The surface our binder covers is made of an exposed strand, a hydrophobic helical face beside it, and the loop that follows one of the helices. It belongs to an Actinomycetes protein annotated as containing an N,N-dimethylformamidase beta subunit-like C-terminal domain.

Here is the target: MLYEGYPVDAPYVVHRPEHWAFEGTGVRAGDSFPHLVGVEYDRVTPEAPTPEGIEIVAHSPLVCNGTASHQDSAYYTVPSGAGVFATGTMRWVEALMAGTDENGANHGMDARTGRFVTRVTENILRTFAAGPAAETHPAHGNAPEIYGEQA

And here is the starting minibinder, 70 residues long: NNLTVRFYQENGQLKARLIRPDGSIYATVDPEDRPSDDPDYEEYVLVRTDPDGNEVTFGNKLRFILRPRR

Computed backbone of the complex, before any changes:
Amino acid sequence: MLYEGYPVDAPYVVHRPEHWAFEGTGVRAGDSFPHLVGVEYDRVTPEAPTPEGIEIVAHSPLVCNGTASHQDSAYYTVPSGAGVFATGTMRWVEALMAGTDENGANHGMDARTGRFVTRVTENILRTFAAGPAAETHPAHGNAPEIYGEQA
Amino acid sequence: NNLTVRFYQENGQLKARLIRPDGSIYATVDPEDRPSDDPDYEEYVLVRTDPDGNEVTFGNKLRFILRPRR
């Protein structure tokens, strides 16, 4: 994934609600969480090396400095057998802090957003604690579906 | 599945631990200030401690954007 810039403030938009990271969240495709994307974001881009078979699970329209773009959350696997989940937004950490006993900035994110981010992070950490994730939790690549032929 | 995830800050770093129902620690999530495959990321490497106190990692990574890149 390539870092695309800042400043942004945009809704996080679920693309693949069936992904195992979203289990138990009740989300549907197109469901959004205002303010979760920012101040920095990442996206999948054909202009940089991208892991083969990368699965985009959230795909969030945004405008950065007058230019339309998208934030991506993505999952991929590597030959060692490991899984990698990339959140693609700087505010993921702040959402976790807003849902914990610790103080943190919330940037206008609501309690629903905090619960979503907490459950997704729990799902990922439980999965990643159980073993190497690539075989049991393969990535189902979809970059060409979203970005076209040069994914 | 019955693991409780607790997030906390220590020295300005976000950390997590996975806790069994009996209160024992199943695993920790510790940010590593090490080169990743992409130097524009900071990433957390999950480290599980087995009952004998040995650290076990499977190489799985949860990537955050923790600070502005310049």

Every structure here is computed, and each verdict reflects a prediction about the interface, with no affinity ever measured.

At the outset, binder residues 61 to 63 pair with the target strand from Gly83 to Thr87, while the binder's sheet lies over target side chains such as Leu96 and Leu125. Each mutant carries substitutions in the binder and is compared with the parent sequence, meaning the best design so far.

We begin with phenylalanine 58 to glycine, which is predicted to stabilize the complex greatly. The ring lay across target residues Ala129 to Pro132, whereas glycine only grazes Ala82 and Pro132. Meanwhile, binder Asn60 gains contact with Pro132. Perhaps a flexible residue with no side chain lets this binder loop settle more comfortably. Gly58 joins the parent sequence.

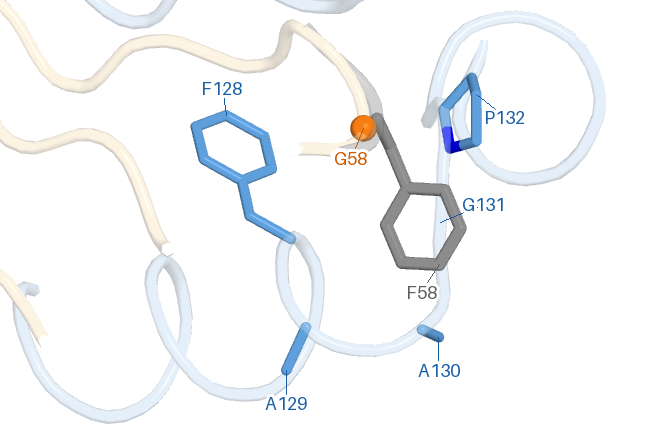
Phenylalanine 58 to glycine beside target Phe128 to Pro132, with the old side chain in gray, the new in orange and the target's residues in blue. Each close-up shows one of several predicted models, with close polar atoms joined by dashes; the text follows the consensus of the predictions, so the two can differ.

Lysine 61 to valine, with proline 68 to arginine, is strongly disfavored by the calculation. Valine keeps the backbone hydrogen bonds to target Gly83 and Phe85. Arginine gives up the proline's contact with target Tyr3, and binder Asn1 and Tyr26 lose hydrogen bonds. We cannot apportion the blame, and the parent sequence stays.

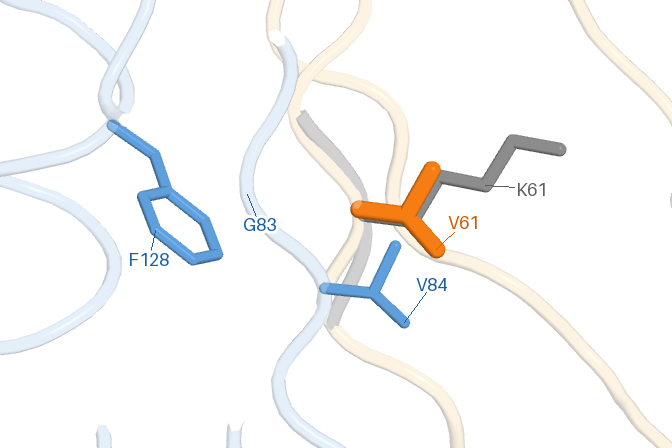
Lysine 61 to valine, with target Gly83, Val84 and Phe128.

Leucine 3 to alanine, with arginine 67 to lysine, is predicted to destabilize the complex. Ala3 makes a backbone hydrogen bond to target Arg126, but Lys67 loses the arginine's faint contact with target Glu40, and binder Tyr26 releases target Ala129. These mixed changes offer no clear explanation.

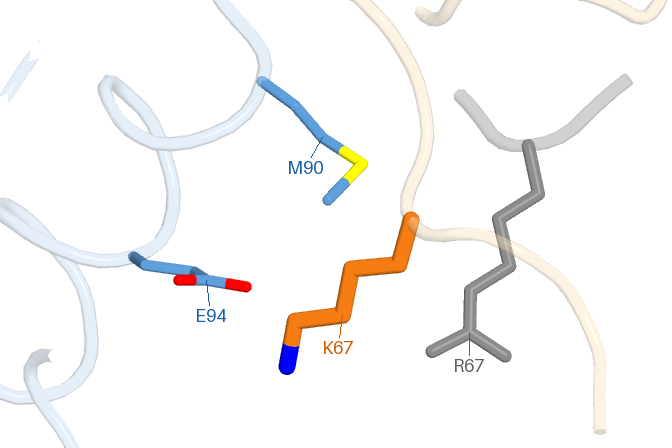
Arginine 67 to lysine near target Met90 and Glu94, with the old binder laid onto the new pose.

The calculation disfavors phenylalanine 7 to tyrosine. Both rings touch target Leu96 and Thr121, but tyrosine trades Leu125 for Thr118. A hydroxyl is costly to bury without a partner, and it may displace the ring in this largely nonpolar patch.

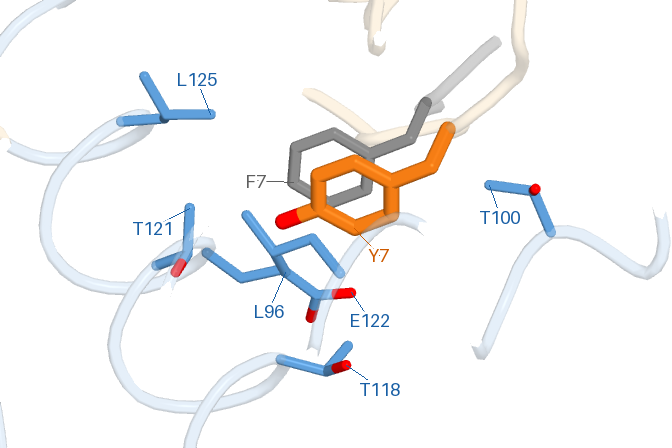
Phenylalanine 7 to tyrosine among target Leu96, Thr118, Thr121 and Leu125.

Lysine 61 to tyrosine is predicted to destabilize the complex severely. Lysine paired its backbone with target Gly83 and Phe85 and rested against Val84. Tyrosine loses all of that and merely brushes Ala82, suggesting that the bulky ring is incompatible with close strand pairing here.

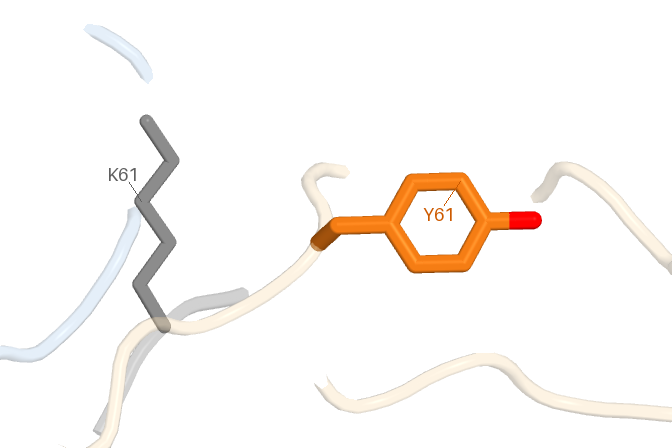
Lysine 61 to tyrosine, with the old binder laid onto the new pose and no target residue near enough to draw.

Asparagine 1 to histidine is heavily disfavored. The asparagine hydrogen-bonded to the backbone of target Arg126, while histidine finds no lasting contact, and binder Tyr26 loses its bond to target Ala129. The small amide may help secure the binder at the end of this helix.

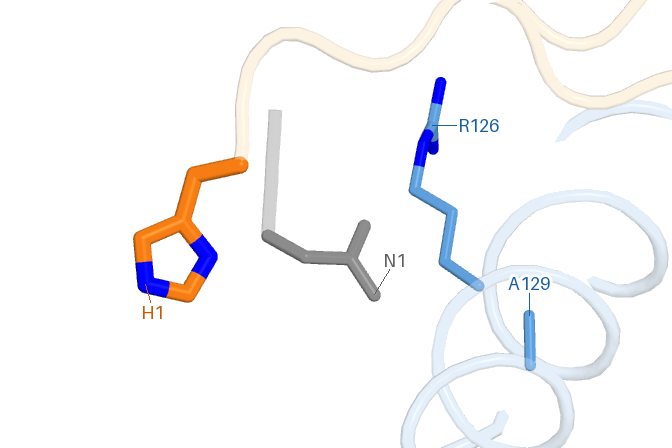
Asparagine 1 to histidine, with target Arg126 and Ala129.

For leucine 62 to tyrosine together with phenylalanine 64 to methionine, the prediction is a large destabilization. Leucine sat against target Phe85 and Ile124, and phenylalanine against Thr87, Trp92 and Val93. Now the pose shifts, leaving tyrosine at target Phe128 and Gly131 and methionine at Ile124. The original pair probably fits the space between strand and helices better.

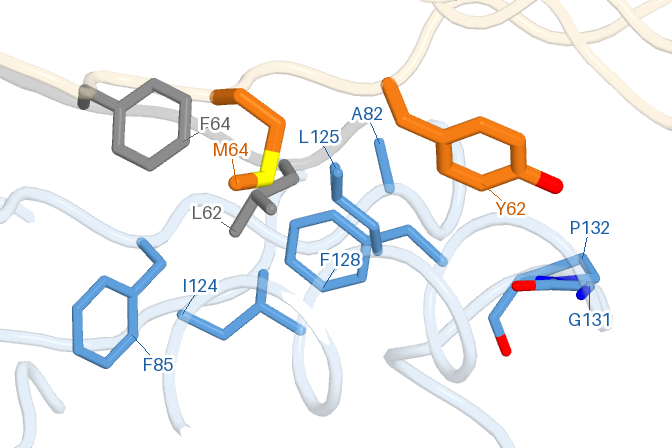
Leucine 62 to tyrosine and phenylalanine 64 to methionine near target Phe85, Ile124, Phe128 and Gly131, with the old binder laid onto the new pose.

Lysine 61 to arginine, with isoleucine 65 to tyrosine, is strongly disfavored. Arginine preserves the strand pairing but loses target Val84. Isoleucine nestled between target residues 40 to 42 and 88 to 90, where tyrosine makes only glancing contact. That recess may suit a compact side chain, though either substitution could be responsible.

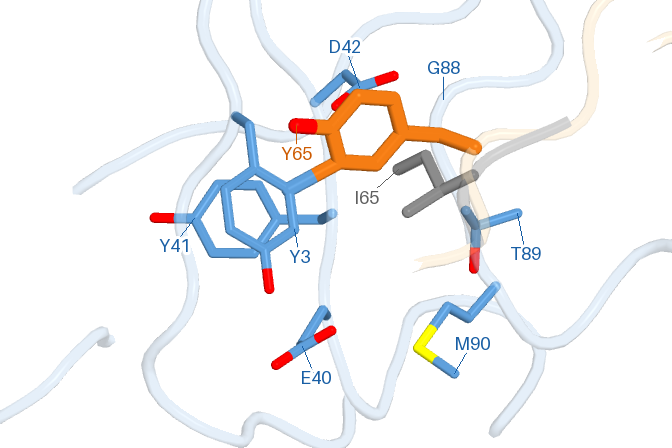
Isoleucine 65 to tyrosine, with target Glu40 to Asp42 and Gly88 to Met90.

Glutamine 9 to valine, with glycine 58 to lysine, is predicted to destabilize the complex substantially. Valine still touches target Met97. Lysine leans on target Pro132, while binder Asn60 loses that contact. This fits the idea that position 58 should leave room, without isolating it.

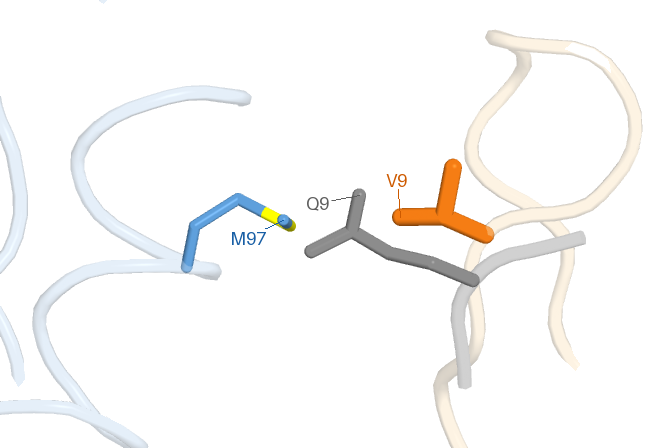
Glutamine 9 to valine beside target Met97.

The calculation strongly disfavors leucine 3 to methionine combined with glycine 58 to threonine. Met3 makes a backbone hydrogen bond to target Arg126. Threonine bonds to the backbone of target Phe128 and touches Ala129 and Gly131, but binder Asn1 loses its hydrogen bond. Additional local contacts need not improve the whole interface.

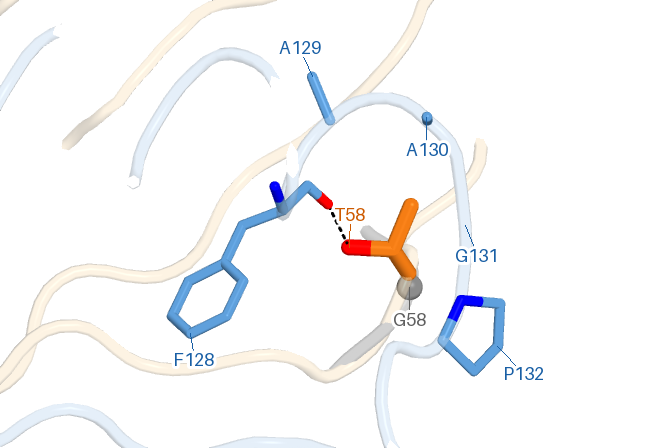
Glycine 58 to threonine, with target Phe128 to Pro132.

Leucine 3 to methionine, with arginine 48 to methionine, is predicted to stabilize the complex. Met3 again bonds through the backbone to target Arg126. Arg48 had no lasting target contact, whereas Met48 lies against Leu125, Phe128 and Ala129. A flexible, nonpolar chain plausibly suits that hydrophobic face better than a charge, although neither substitution is tested alone. Both enter the parent sequence.

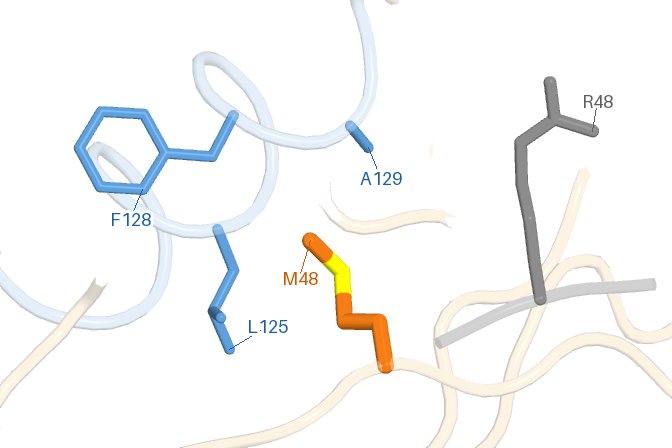
Arginine 48 to methionine beside target Leu125, Phe128 and Ala129, with the old binder laid onto the new pose.

Leucine 14 to phenylalanine, with arginine 63 to proline, is heavily disfavored. Phe14 retains target Leu96 and Met97 but loses Val93. Proline, which has no backbone NH to donate, loses the pairing with target Phe85, and the arginine's hydrogen bond to Tyr76 goes too. The interrupted strand is a likely cause.

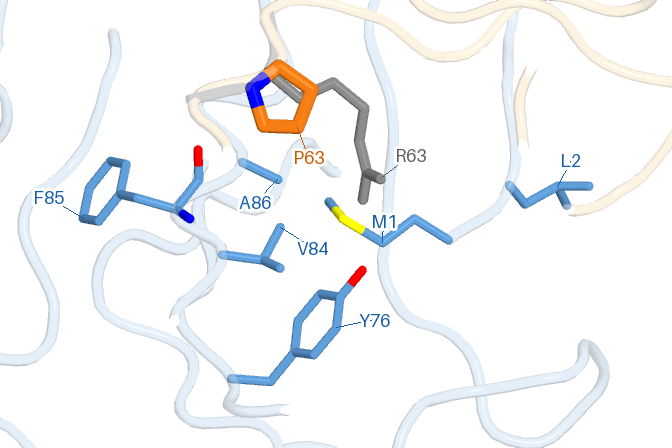
Arginine 63 to proline, with target Tyr76, Val84, Phe85 and Ala86.

Leucine 14 to isoleucine leaves the predicted stability essentially unchanged, so we keep leucine. Isoleucine also loses target Val93 while holding Leu96 and Met97. That contact therefore seems dispensable, which adds to our suspicion of proline in the previous mutant.

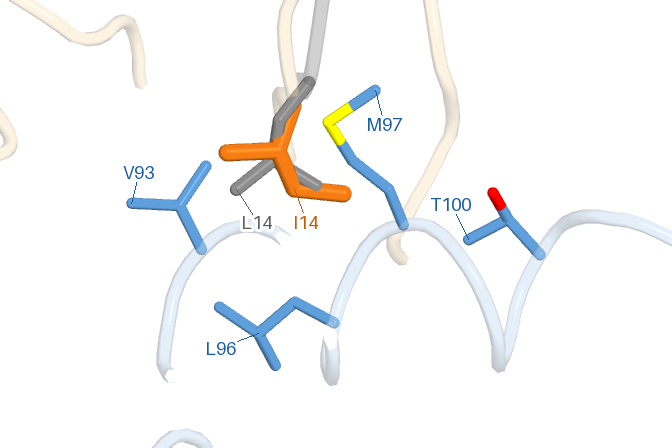
Leucine 14 to isoleucine, with target Val93, Leu96 and Met97.

Arginine 63 to threonine, with isoleucine 65 to asparagine, is predicted to destabilize the complex. Threonine maintains the strand pairing but loses target Tyr76 and Ala86. Asparagine hydrogen-bonds to target Asp42 and the Met90 backbone, yet loses Glu40 and Tyr41, and binder Arg67 loses its salt bridge to target Glu40. The new polar contacts apparently fail to repay these losses.

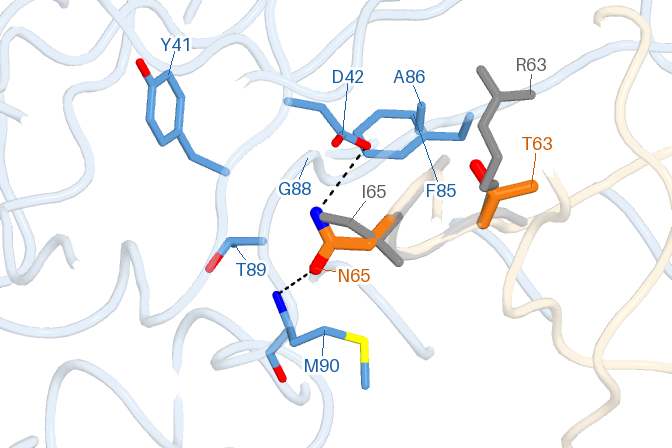
Isoleucine 65 to asparagine and arginine 63 to threonine, with target Tyr41, Asp42, Phe85, Ala86 and Met90.

Tyrosine 8 to arginine, with leucine 18 to valine, is disfavored. Tyrosine only skimmed target Thr100, leucine reached Leu125, and neither replacement keeps a lasting contact. Valine may simply be too short.

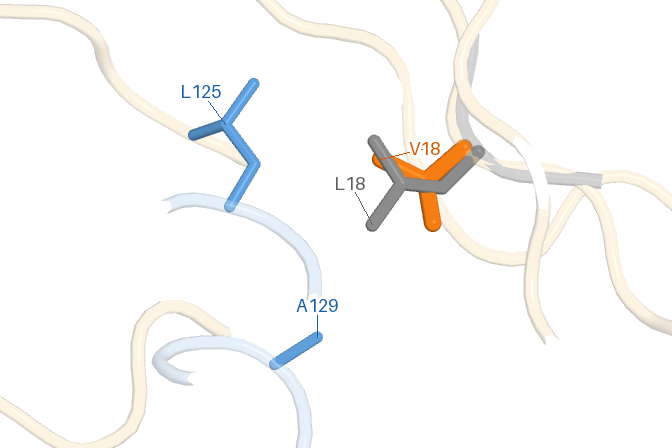
Leucine 18 to valine, with target Leu125 and Ala129.

With phenylalanine 7 to leucine, we get a predicted destabilization. The ring spanned target Leu96, Thr118, Thr121 and Leu125, and leucine retains only Thr118. Taken with the tyrosine result, this suggests the site prefers a side chain that is both broad and nonpolar.

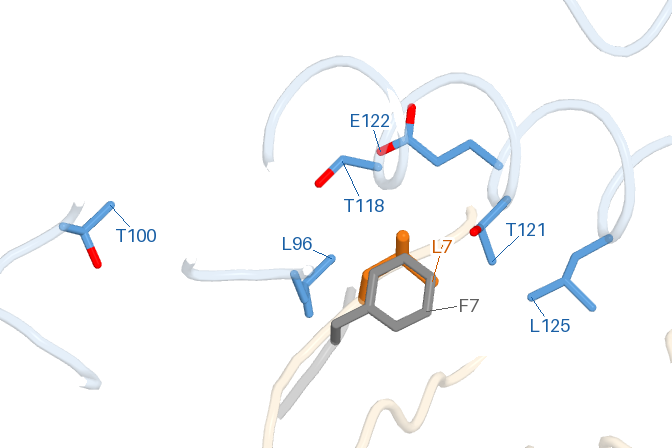
Phenylalanine 7 to leucine among target Leu96, Thr118, Thr121 and Leu125.

The calculation disfavors methionine 48 to tryptophan paired with lysine 61 to methionine. Tryptophan touches the same target residues, Leu125, Phe128 and Ala129, and Met61 preserves both the strand pairing and the contact with target Val84. The contacts do not explain this result.

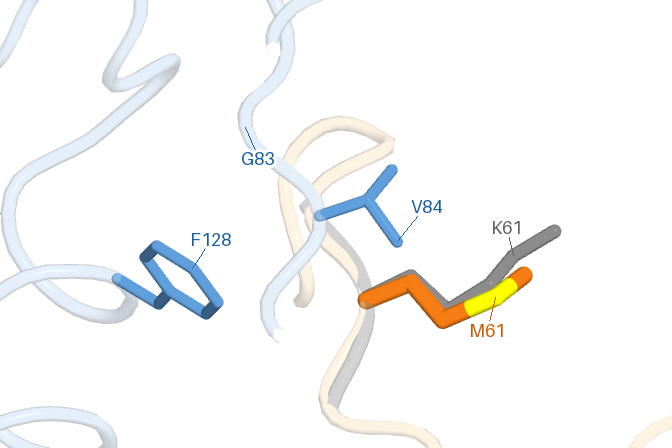
Lysine 61 to methionine, with target Gly83, Val84 and Phe128.

The best design, then, carries phenylalanine 58 to glycine, leucine 3 to methionine and arginine 48 to methionine. It is strongly favored over the start, and its interface is predicted with confidence.

Its sequence is: NNMTVRFYQENGQLKARLIRPDGSIYATVDPEDRPSDDPDYEEYVLVMTDPDGNEVTGGNKLRFILRPRR

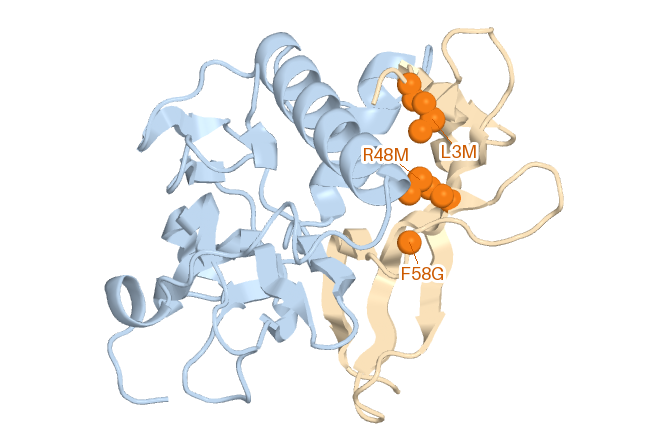
The whole final complex, with the target in pale blue, the binder in pale orange and the side chains that differ from the start as orange spheres.

So what does this target want? The predictions favor unbroken backbone pairing from binder residues 61 to 64 along target Gly83 to Thr89. That strand does best with lysine at 61, arginine at 63 reaching target Tyr76, and nonpolar Leu62, Phe64 and Ile65, although most of these are tested only in pairs. Over the target's helices, they favor phenylalanine at binder position 7, leucine or isoleucine at 14, leucine at 18, and methionine at 48, accompanied by Met3. Near the end of the target helix, they favor Asn1 as a hydrogen-bonding anchor and glycine at 58, beside an Asn60 that bonds to the target backbone.

The predictions argue against tyrosine at binder position 61, histidine at 1, a smaller or hydroxyl-bearing side chain at 7, and probably proline in the pairing strand or any added bulk at 58.